# Side-chain changes in a nanobody designed against a TlpA family protein

## The starting design

The starting design was a nanobody (VHH) modelled with all three CDR loops against a TlpA disulfide reductase family protein from Oxalobacteraceae, possibly a single domain of it. All structures and outcomes were computed, and none was measured in a laboratory.

Target sequence: MTMTLPDSKGQPQKLSQWQGKFLVVNFWATWCAPCVQEMPELSALQNELAAKNIQLLGLGIDSPGNIAEFAEKYKITYPLFAAGMEGTELSRQLGNQAGGLPFTVLIAPDGSLVKSYLGRLKMDELRADITKLTM

Starting nanobody: QVQLQESGGGLVQPGGSLRLSCAASGSVLLFLLMGWYRQAPGKQREQVATIALAGRTNYADSVKGRFTISRDNAKNTVYLQMNSLKPEDTAVYYCNALSLSPSRELESSWGQGTQVTVSS

Here is the predicted structure of the unmutated complex.
Amino acid sequence: MTMTLPDSKGQPQKLSQWQGKFLVVNFWATWCAPCVQEMPELSALQNELAAKNIQLLGLGIDSPGNIAEFAEKYKITYPLFAAGMEGTELSRQLGNQAGGLPFTVLIAPDGSLVKSYLGRLKMDELRADITKLTM
Amino acid sequence: QVQLQESGGGLVQPGGSLRLSCAASGSVLLFLLMGWYRQAPGKQREQVATIALAGRTNYADSVKGRFTISRDNAKNTVYLQMNSLKPEDTAVYYCNALSLSPSRELESSWGQGTQVTVSS
């Protein structure tokens, strides 16, 4: 019998590409000074996170044009999305009652929120927390 | 593009129960928020229940204690368990999802709706 992969109709579709990954979700904006200061540090950390199968993403409370310009200027390499006002509301539902930025949440592979940070990240703290939570 | 397909609607007597299902298909990076909305004839569409990333739920006051939203990640399906149904729950129920697309955009997707009729 020849080993073959099932055709696309016989396989589960990969509906949510990031489902089951540990997620680092960062809420930010181009007008947010501490956001601007931390995002190049997050971009530098991306390879380390990716090696651990951790998906980093940014939800920008900003226009697509502003986000694209920022990403080019600061060489941000992790995925950024224009979330607008829906991003603000989502951050509130995730525990950001004050609506402050930056706001970062860690989501475990089972979908549970396991840590949140309001304000500029300390990368050594983030790194240590991720190590502890992904053991 | 995410496509949403509702099922489970129908005719039920007051006090009865129904379970709505919303199966998602297509390609998405991440679901941020999924939920159920309803629209009765002559009324505006209203939020019934939502379930967000990390499992946080929210319910309209009119359904609290009677309806429960849940999600089965393995089946990419969201459910609405509707108990103690009343005639005022009669409406077309729509599934909605807010998701991150592979094209780096937020997308709001809607199902075609399923009719729920509560009648003696």
């Amino acid at each position: 019998m020849t080993m073959t992969l099932p055709d696309s109709k016989g396989q589960p579709q990969k509906l949510s590409q990031w489902q089951g990954k540990f997620l680092v979700v960062n809420f930010w904006a181009t007008w947010c000074a501490p956001c601007v200061q931390e995002m190049p540090e997050l971009s530098a950390l991306q390879n380390e996170l990716a090696a651990k199968n951790i998906q980093l993403l940014g939800l920008g409370i900003d226009s697509p044009g502003n986000i694209a310009e920022f990403a080019e200027k600061y060489k941000i390499t992790y995925p950024l999305f224009a979330a607008g006002m829906e991003g603000t509301e989502l951050s509130r539902q995730l525990g950001n009652q004050a609506g402050g930025l930056p706001f970062t949440v860690l989501i475990a592979p089972d979908g549970s929120l396991v840590k949140s940070y309001l304000g500029r990240l300390k990368m050594d703290e983030l790194r240590a927390d991720i190590t502890k939570l992904t053991m | 593009q995410v496509q949403l397909q509702e099922s489970g609607g129908g005719l039920v007597q007051p006090g009865g129960s129904l379970r709505l299902s919303c199966a998602a298909s297509g390609s998405v990076l991440l679901f941020l928020l999924m939920g159920w909305y309803r629209q009765a004839p002559g009324k505006q569409r209203e939020q019934v229940a939502t379930i967000a990333l990390a499992g946080r739920t929210n319910y309209a006051d009119s359904v609290k204690g009677r309806f429960t939203i849940s999600r089965d990640n393995a089946k990419n399906t969201v459910y609405l368990q509707m108990n103690s149904l009343k005639p005022e729950d009669t409406a077309v129920y729509y599934c909605n999802a807010l998701s991150l697309s592979p094209s780096r955009e937020l997308e709001s997707s809607w199902g075609q709706g399923t009719q729920v009729t509560v009648s003696s």

Numbering runs sequentially along each chain, without an antibody scheme. CDR1 lay along the target's Leu15 to Trp18 loop, where binder Val28 and Leu29 made backbone hydrogen bonds and Leu30 rested against target Trp18 and Leu23. In CDR2, Ala54 met target Gly111 and Leu113, and Arg56 bonded to the backbone of the helical target residue Gln93. CDR3 covered strand residues of the target, including Leu59, Phe81 and Ala83.

Each trial was made from and compared with the parent, the best design up to that point.

## Trial 1: Leu29Phe and Leu106Ile

Leu29Phe in CDR1 with Leu106Ile in CDR3 was predicted to be severely damaging. In the parent, Leu29 had nestled against target Gln17, Trp18 and Phe81, and Leu106 against target Ala83. The variant could not be placed reliably. A larger ring or an altered branch point may have spoiled the fit, but the effects could not be separated.

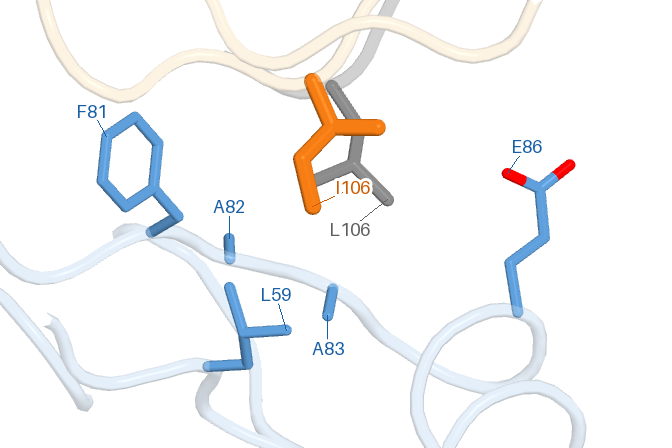
Leu106Ile, overlaid on the parent's pose, with the old side chain gray, the new one orange and target Leu59, Phe81, Ala82, Ala83 and Glu86 blue. In every panel, a dashed line is a polar contact in that particular model; the text counts only contacts that most of the models share.

## Trial 2: Phe31Thr and Arg56Leu

With Phe31Thr in CDR1 and Arg56Leu in CDR2, predicted affinity decreased sharply, and no dependable pose emerged. Threonine offers less nonpolar surface to target Leu15 than phenylalanine, and a leucine side chain cannot hydrogen-bond to the backbone of target Gln93. Either loss may have mattered.

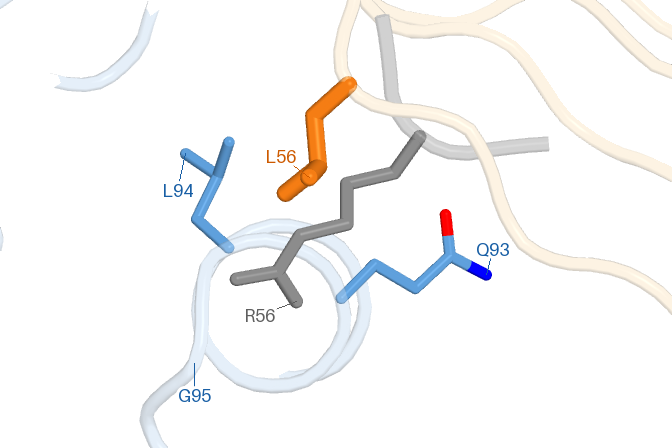
Arg56Leu beside target Gln93, Leu94 and Gly95.

## Trial 3: Leu98Val

Leu98Val in CDR3 was predicted to be tolerated, with no clear gain, and was not kept. The shorter side chain lost steady contact with target Glu86. CDR1 gave up some backbone bonding, while binder Leu33, Thr50 and Asn58 gained contacts with target Gln93, which may have compensated.

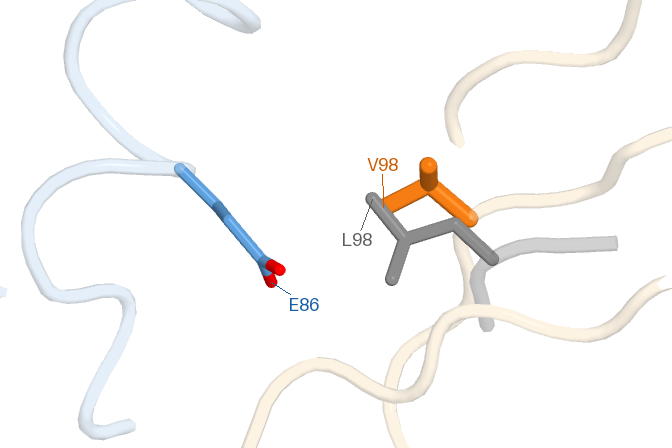
Leu98Val near target Glu86.

## Trial 4: Phe31Ile and Leu106His

The pairing of Phe31Ile and Leu106His was computed to be strongly unfavorable. It removed the aromatic ring beside target Leu15 and put a polar ring where leucine had met target Ala83. Both changes could have weakened nonpolar packing, although the variant's position was too uncertain to show this.

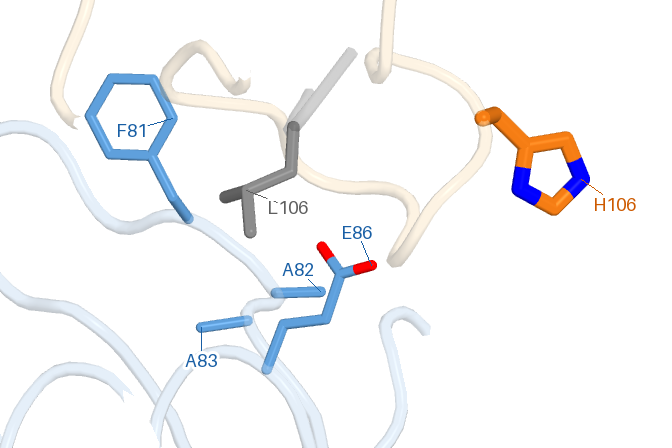
Leu106His, overlaid on the parent's pose, with target Phe81, Ala82, Ala83 and Glu86.

## Trial 5: Leu29Phe and Glu105Arg

Leu29Phe with the CDR3 change Glu105Arg produced a large decrease in predicted affinity and left no trustworthy pose. Glu105 had only grazed target Phe81, whereas Leu29 had been closely engaged with the target loop. The recurrence of Leu29Phe cast suspicion on it, but the charge reversal could also have contributed.

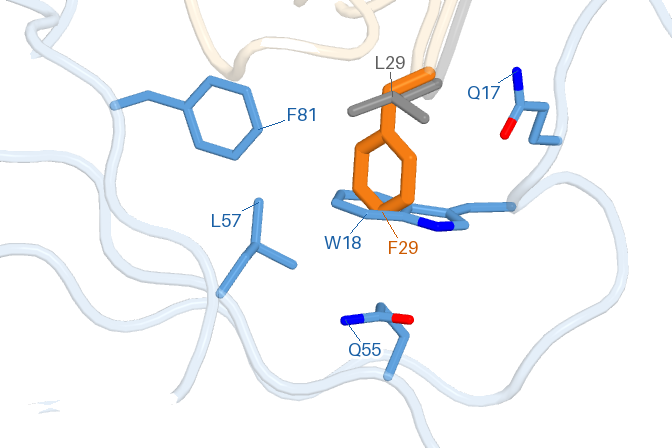
Leu29Phe, overlaid on the parent's pose, with target Gln17, Trp18, Gln55, Leu57 and Phe81.

## Trial 6: Leu53Ile and Glu105Tyr

Leu53Ile in CDR2 with Glu105Tyr in CDR3 was computed to be favorable, and the variant became the parent. Leu53 had merely brushed target Leu94 and Ile107, but isoleucine settled against the latter. Tyr105 exchanged glutamate's marginal contact for packing against target Pro64 and Ala82, nonpolar surfaces that suit an aromatic ring.

Binder Leu33 also gained contact with target Gln93, while binder Arg56 lost its bond there. Both changed positions packed more closely, so neither could be credited alone.

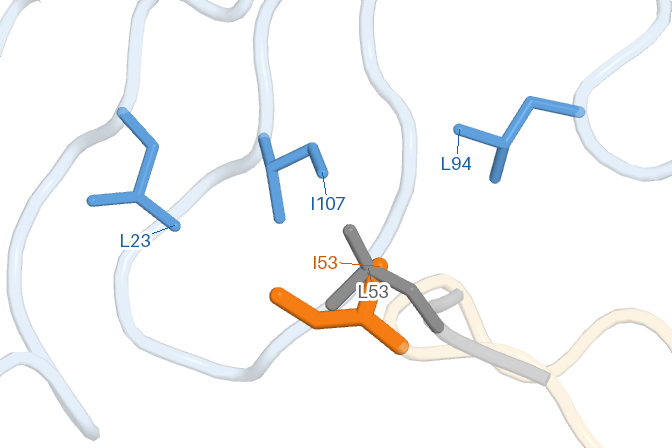
Leu53Ile among target Leu23, Leu94 and Ile107.

## Trial 7: Leu30Phe and Leu106Ile

Together, Leu30Phe and Leu106Ile were predicted to be highly damaging. Phe30 still reached target Leu23 but lost Trp18, and binder Val28 lost its backbone bonds to target Leu15 and Gln17. Ile106 kept its hold on target Ala82 and Ala83 while trading Glu86 for Leu59. The losses suggested that the ring had displaced CDR1, though Leu106Ile could not be cleared.

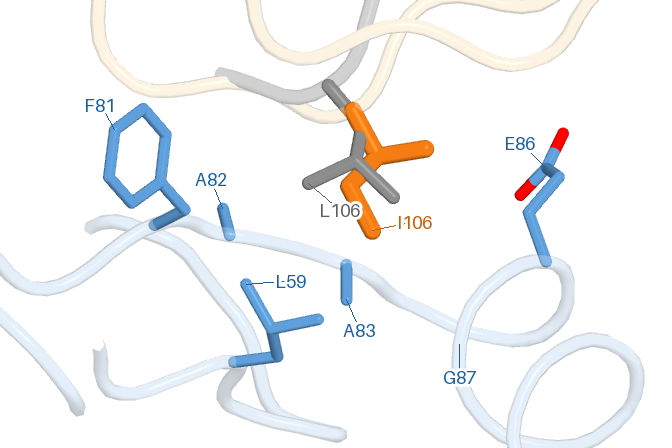
Leu106Ile with target Leu59, Phe81, Ala82, Ala83 and Glu86.

## Trial 8: Leu33Tyr

The single CDR1 change Leu33Tyr greatly decreased predicted affinity. Leucine had lain against Gln93 on the target helix, and the tyrosine variant found no well-defined placement. The space beside the helix was probably too tight for a long, rigid ring.

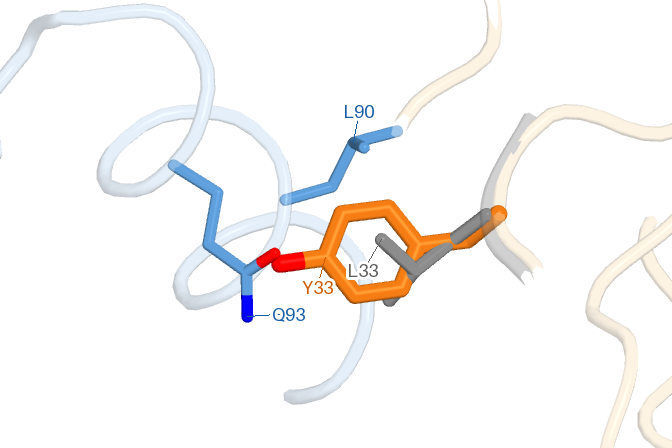
Leu33Tyr, overlaid on the parent's pose, beside target Leu90 and Gln93.

## Trial 9: Ala52Val

Ala52Val in CDR2 increased predicted affinity and was carried forward. Alanine had scarcely reached target Leu94, whereas valine pressed against both Gln93 and Leu94. Its added methyl groups plausibly filled a gap along the helix. Elsewhere, binder Leu33 moved from target Gln93 to Leu90, binder Leu100 regained contact with target Leu59, and binder Ile53 lost contact with target Ile107.

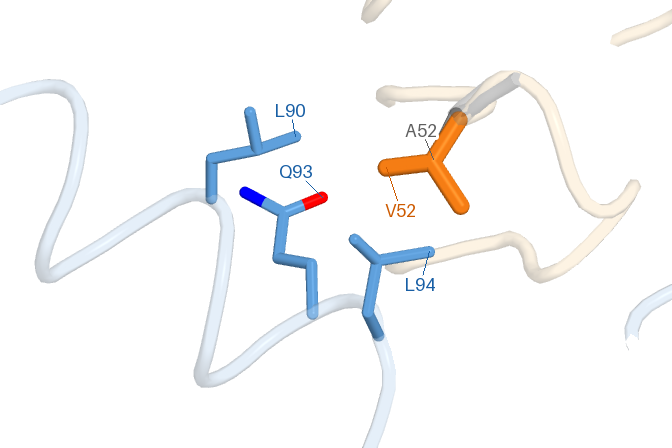
Ala52Val beside target Leu90, Gln93 and Leu94.

## Trial 10: Leu98Ile

Leu98Ile was computed to be unfavorable. Both isomers touched target Glu86, so the local contact did not explain the result. The cost may have been indirect, since binder Ser27 and Val28 lost hydrogen bonds to target Lys14 and Gln17, and binder Leu100 parted from target Leu59.

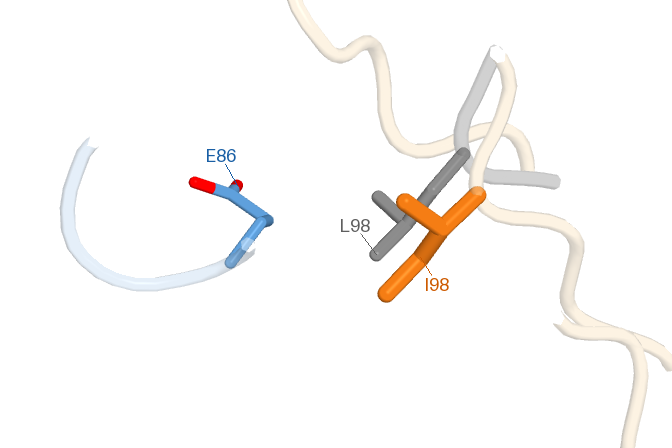
Leu98Ile near target Glu86.

## Trial 11: Leu106His

With Leu106His alone, predicted affinity decreased. Histidine stayed against target Ala83 and hydrogen-bonded to target Glu86 and the Ala82 backbone. However, leucine's backbone-to-backbone pairing with Ala82 was gone, and binder Val52 and Arg56 lost contact with target Leu94. The new polar bonds apparently did not repay these losses, perhaps because such groups must shed water to pair.

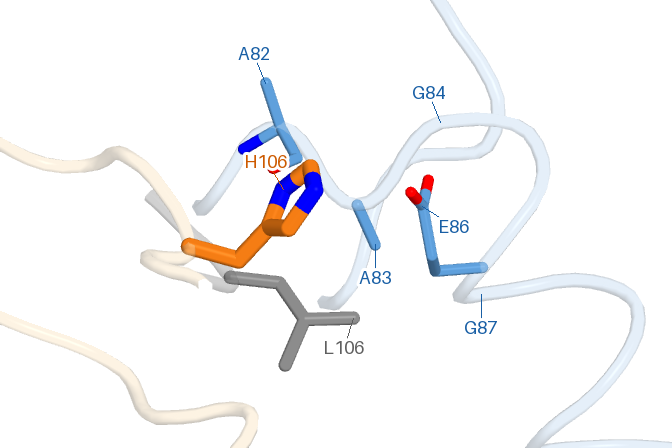
Leu106His with target Ala82, Ala83, Gly84, Glu86 and Gly87.

## Trial 12: Leu32Glu and Val52Tyr

Leu32Glu in CDR1 combined with Val52Tyr was predicted to be very damaging, and the complex could not be modelled with confidence. Both positions had faced the target helix, Leu32 at target Leu90 and Val52 at target Gln93 and Leu94. A charge against leucine and a bulky ring in a space suited to valine were both plausible causes.

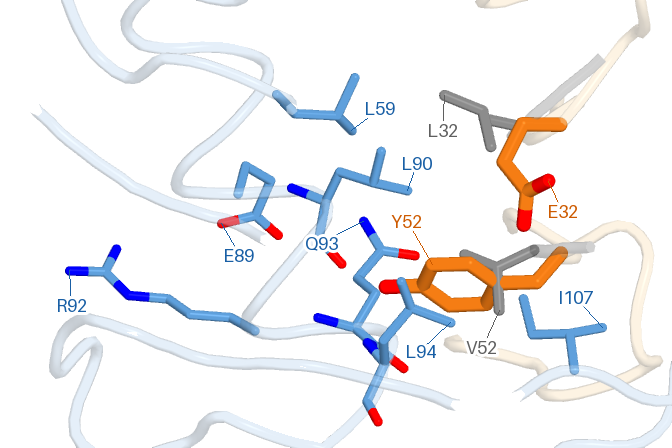
Val52Tyr and Leu32Glu, overlaid on the parent's pose, with target residues including Glu89, Leu90, Gln93 and Leu94.

## Trial 13: Leu29Phe and Arg104Thr

Leu29Phe with Arg104Thr in CDR3 was computed to be unfavorable. Phe29 still touched target Gln17, Trp18 and Phe81, but its backbone bonds to Gln17 and Trp18 disappeared. Thr104 retained the backbone bond to target Ala82 yet lost the packing that the long arginine had made against target Pro79 and Phe81. Either loss could have accounted for the result.

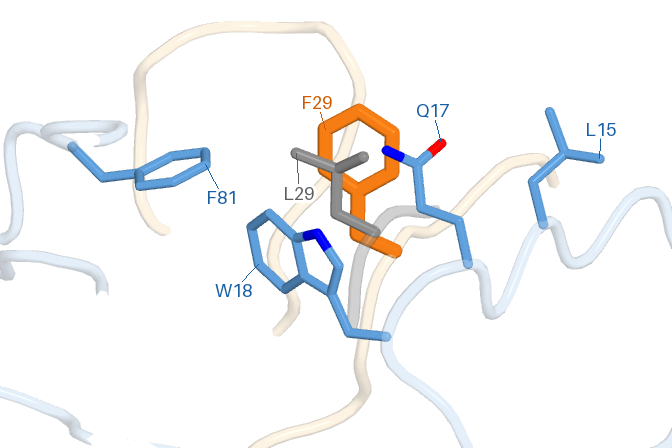
Leu29Phe among target Leu15, Gln17, Trp18 and Phe81.

## Trial 14: Phe31Leu and Ala54Gly

Phe31Leu with Ala54Gly was predicted to be advantageous, and both changes entered the parent. Leu31 only skimmed target Leu15 and Ser16, giving up the ring's closer contact with Leu15. Gly54 replaced alanine's packing against target Leu113 with backbone bonds to target Gly111 and Leu113.

Binder Ile53 also returned to target Ile107, and binder Leu29 and Arg56 recovered bonds to target Ser16 and Gln93, respectively. Glycine's small size and flexibility may have let CDR2 approach more closely, but neither change was tested alone.

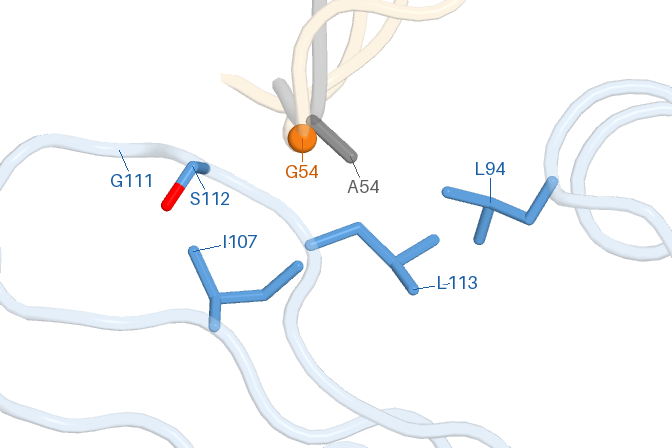
Ala54Gly with target Leu94, Ile107, Gly111, Ser112 and Leu113.

## Trial 15: Leu29Gly and Leu98Val

After Leu29Gly and Leu98Val, predicted affinity decreased and the nanobody shifted on the target. Gly29 lost leucine's hydrogen bonds and its packing against target Trp18 and Phe81, leaving a faint contact with Leu15. Binder Val28 and Leu30 lost contacts too. Position 98 remained at the fringe of target Glu86. Because Leu98Val had been tolerated in an earlier parent, removal of the Leu29 side chain was the likelier cause.

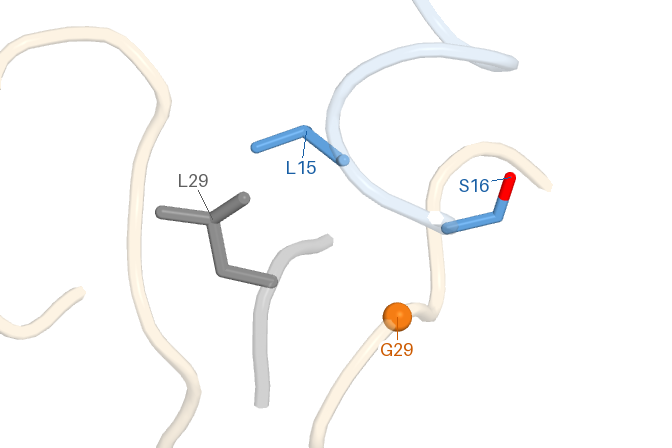
Leu29Gly near target Leu15 and Ser16, with the parent overlaid on the variant's pose.

## Trial 16: Leu106Val

Leu106Val left predicted affinity essentially unchanged and was not adopted. Valine preserved the backbone bond to target Ala82 and the contact with Ala83 but no longer reached Glu86, suggesting that this last contact contributed little.

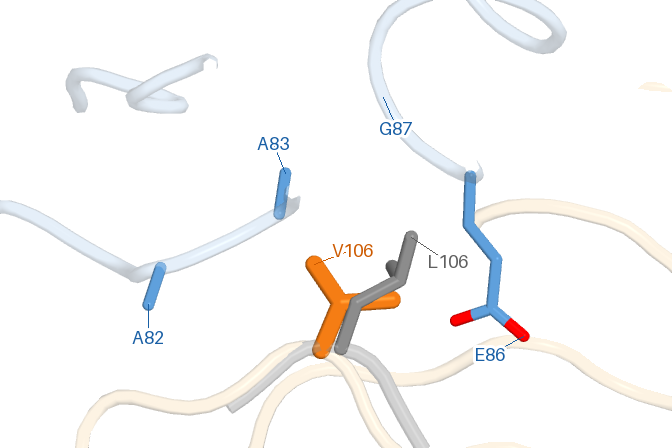
Leu106Val with target Ala82, Ala83, Glu86 and Gly87.

## Trial 17: Ile53Leu and Leu100Tyr

The reversion Ile53Leu, together with Leu100Tyr in CDR3, was computed to be markedly unfavorable and gave no credible pose. Ile53 had rested against target Ile107, and Leu100 against target Leu59 and Phe81. Since the starting design had docked with Leu53, crowding of that hydrophobic patch by tyrosine was the stronger suspect.

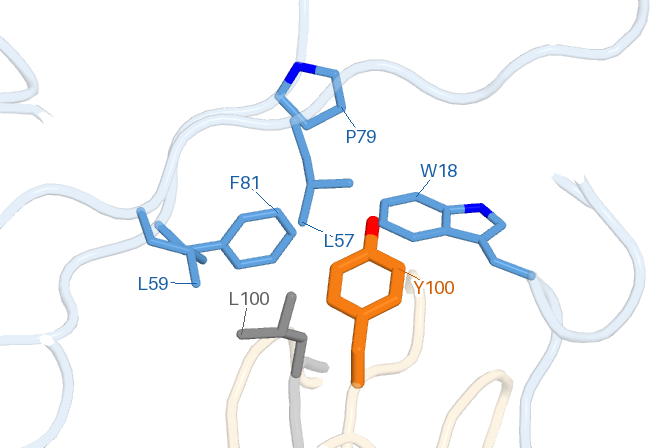
Leu100Tyr, overlaid on the parent's pose, with target Trp18, Leu57, Leu59, Pro79 and Phe81.

## Trial 18: Leu30Ile and Ser108Asp

Leu30Ile with Ser108Asp in CDR3 decreased predicted affinity. Ile30 kept leucine's contacts with target Trp18 and Leu23. Ser108 had been just within reach of target Glu86, and aspartate put a negative charge close to that carboxylate. Repulsion was a reasonable explanation, although a subtler cost from Ile30 remained possible.

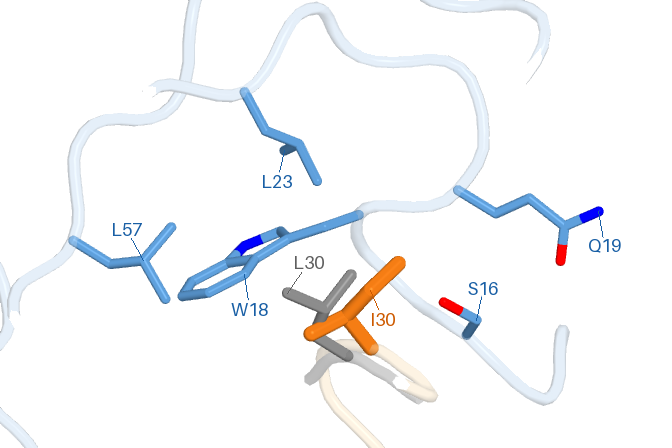
Leu30Ile among target Ser16, Trp18, Gln19, Leu23 and Leu57.

## The final design

The best design was the trial 14 variant, carrying Phe31Leu, Ala52Val, Leu53Ile, Ala54Gly and Glu105Tyr. Its predicted affinity was far higher than that of the starting design, and its interface was modelled with confidence.

Final nanobody: QVQLQESGGGLVQPGGSLRLSCAASGSVLLLLLMGWYRQAPGKQREQVATIVIGGRTNYADSVKGRFTISRDNAKNTVYLQMNSLKPEDTAVYYCNALSLSPSRYLESSWGQGTQVTVSS

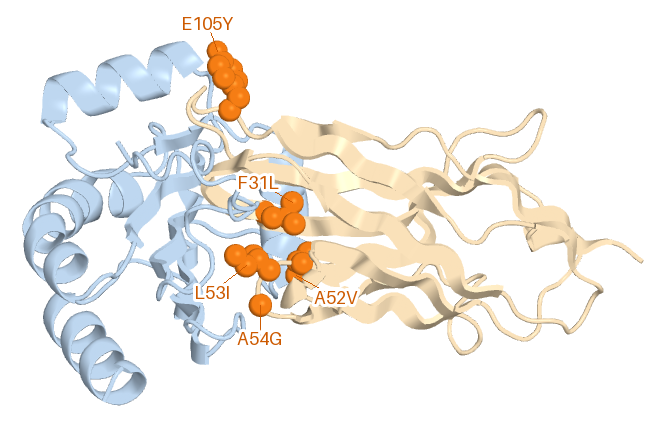
The whole final complex, with the target pale blue, the binder pale orange and the side chains that differ from the start as orange spheres.

## What this target wants from a binder

The predictions favored backbone hydrogen bonds supported by closely fitting aliphatic side chains. In CDR1, Val28 and Leu29 paired with the target's Leu15 to Trp18 loop, leucines at 29 and 30 covered target Trp18, and leucines at 32 and 33 met target Leu90. The preferred CDR2 had valine at 52 against the helix, isoleucine at 53 against target Ile107 and glycine at 54 for backbone pairing, while polar Thr50, Arg56 and Asn58 bonded to target Gln93. In CDR3, Leu100 and the long Arg104 covered target Phe81, aromatic Tyr105 reached target Pro64, and leucine or valine at 106 maintained backbone pairing with target Ala82. Of the retained changes, only Ala52Val was shown to be favorable by itself.

The predictions disfavored tyrosine at binder position 33, isoleucine at 98 and histidine at 106. Paired changes argued, less directly, against aromatic rings at 29, 30, 52 and 100, glycine at 29, and acidic residues facing target Leu90 or Glu86. Overall, they favored small adjustments that filled gaps while leaving the backbone bonds of CDR1 in place.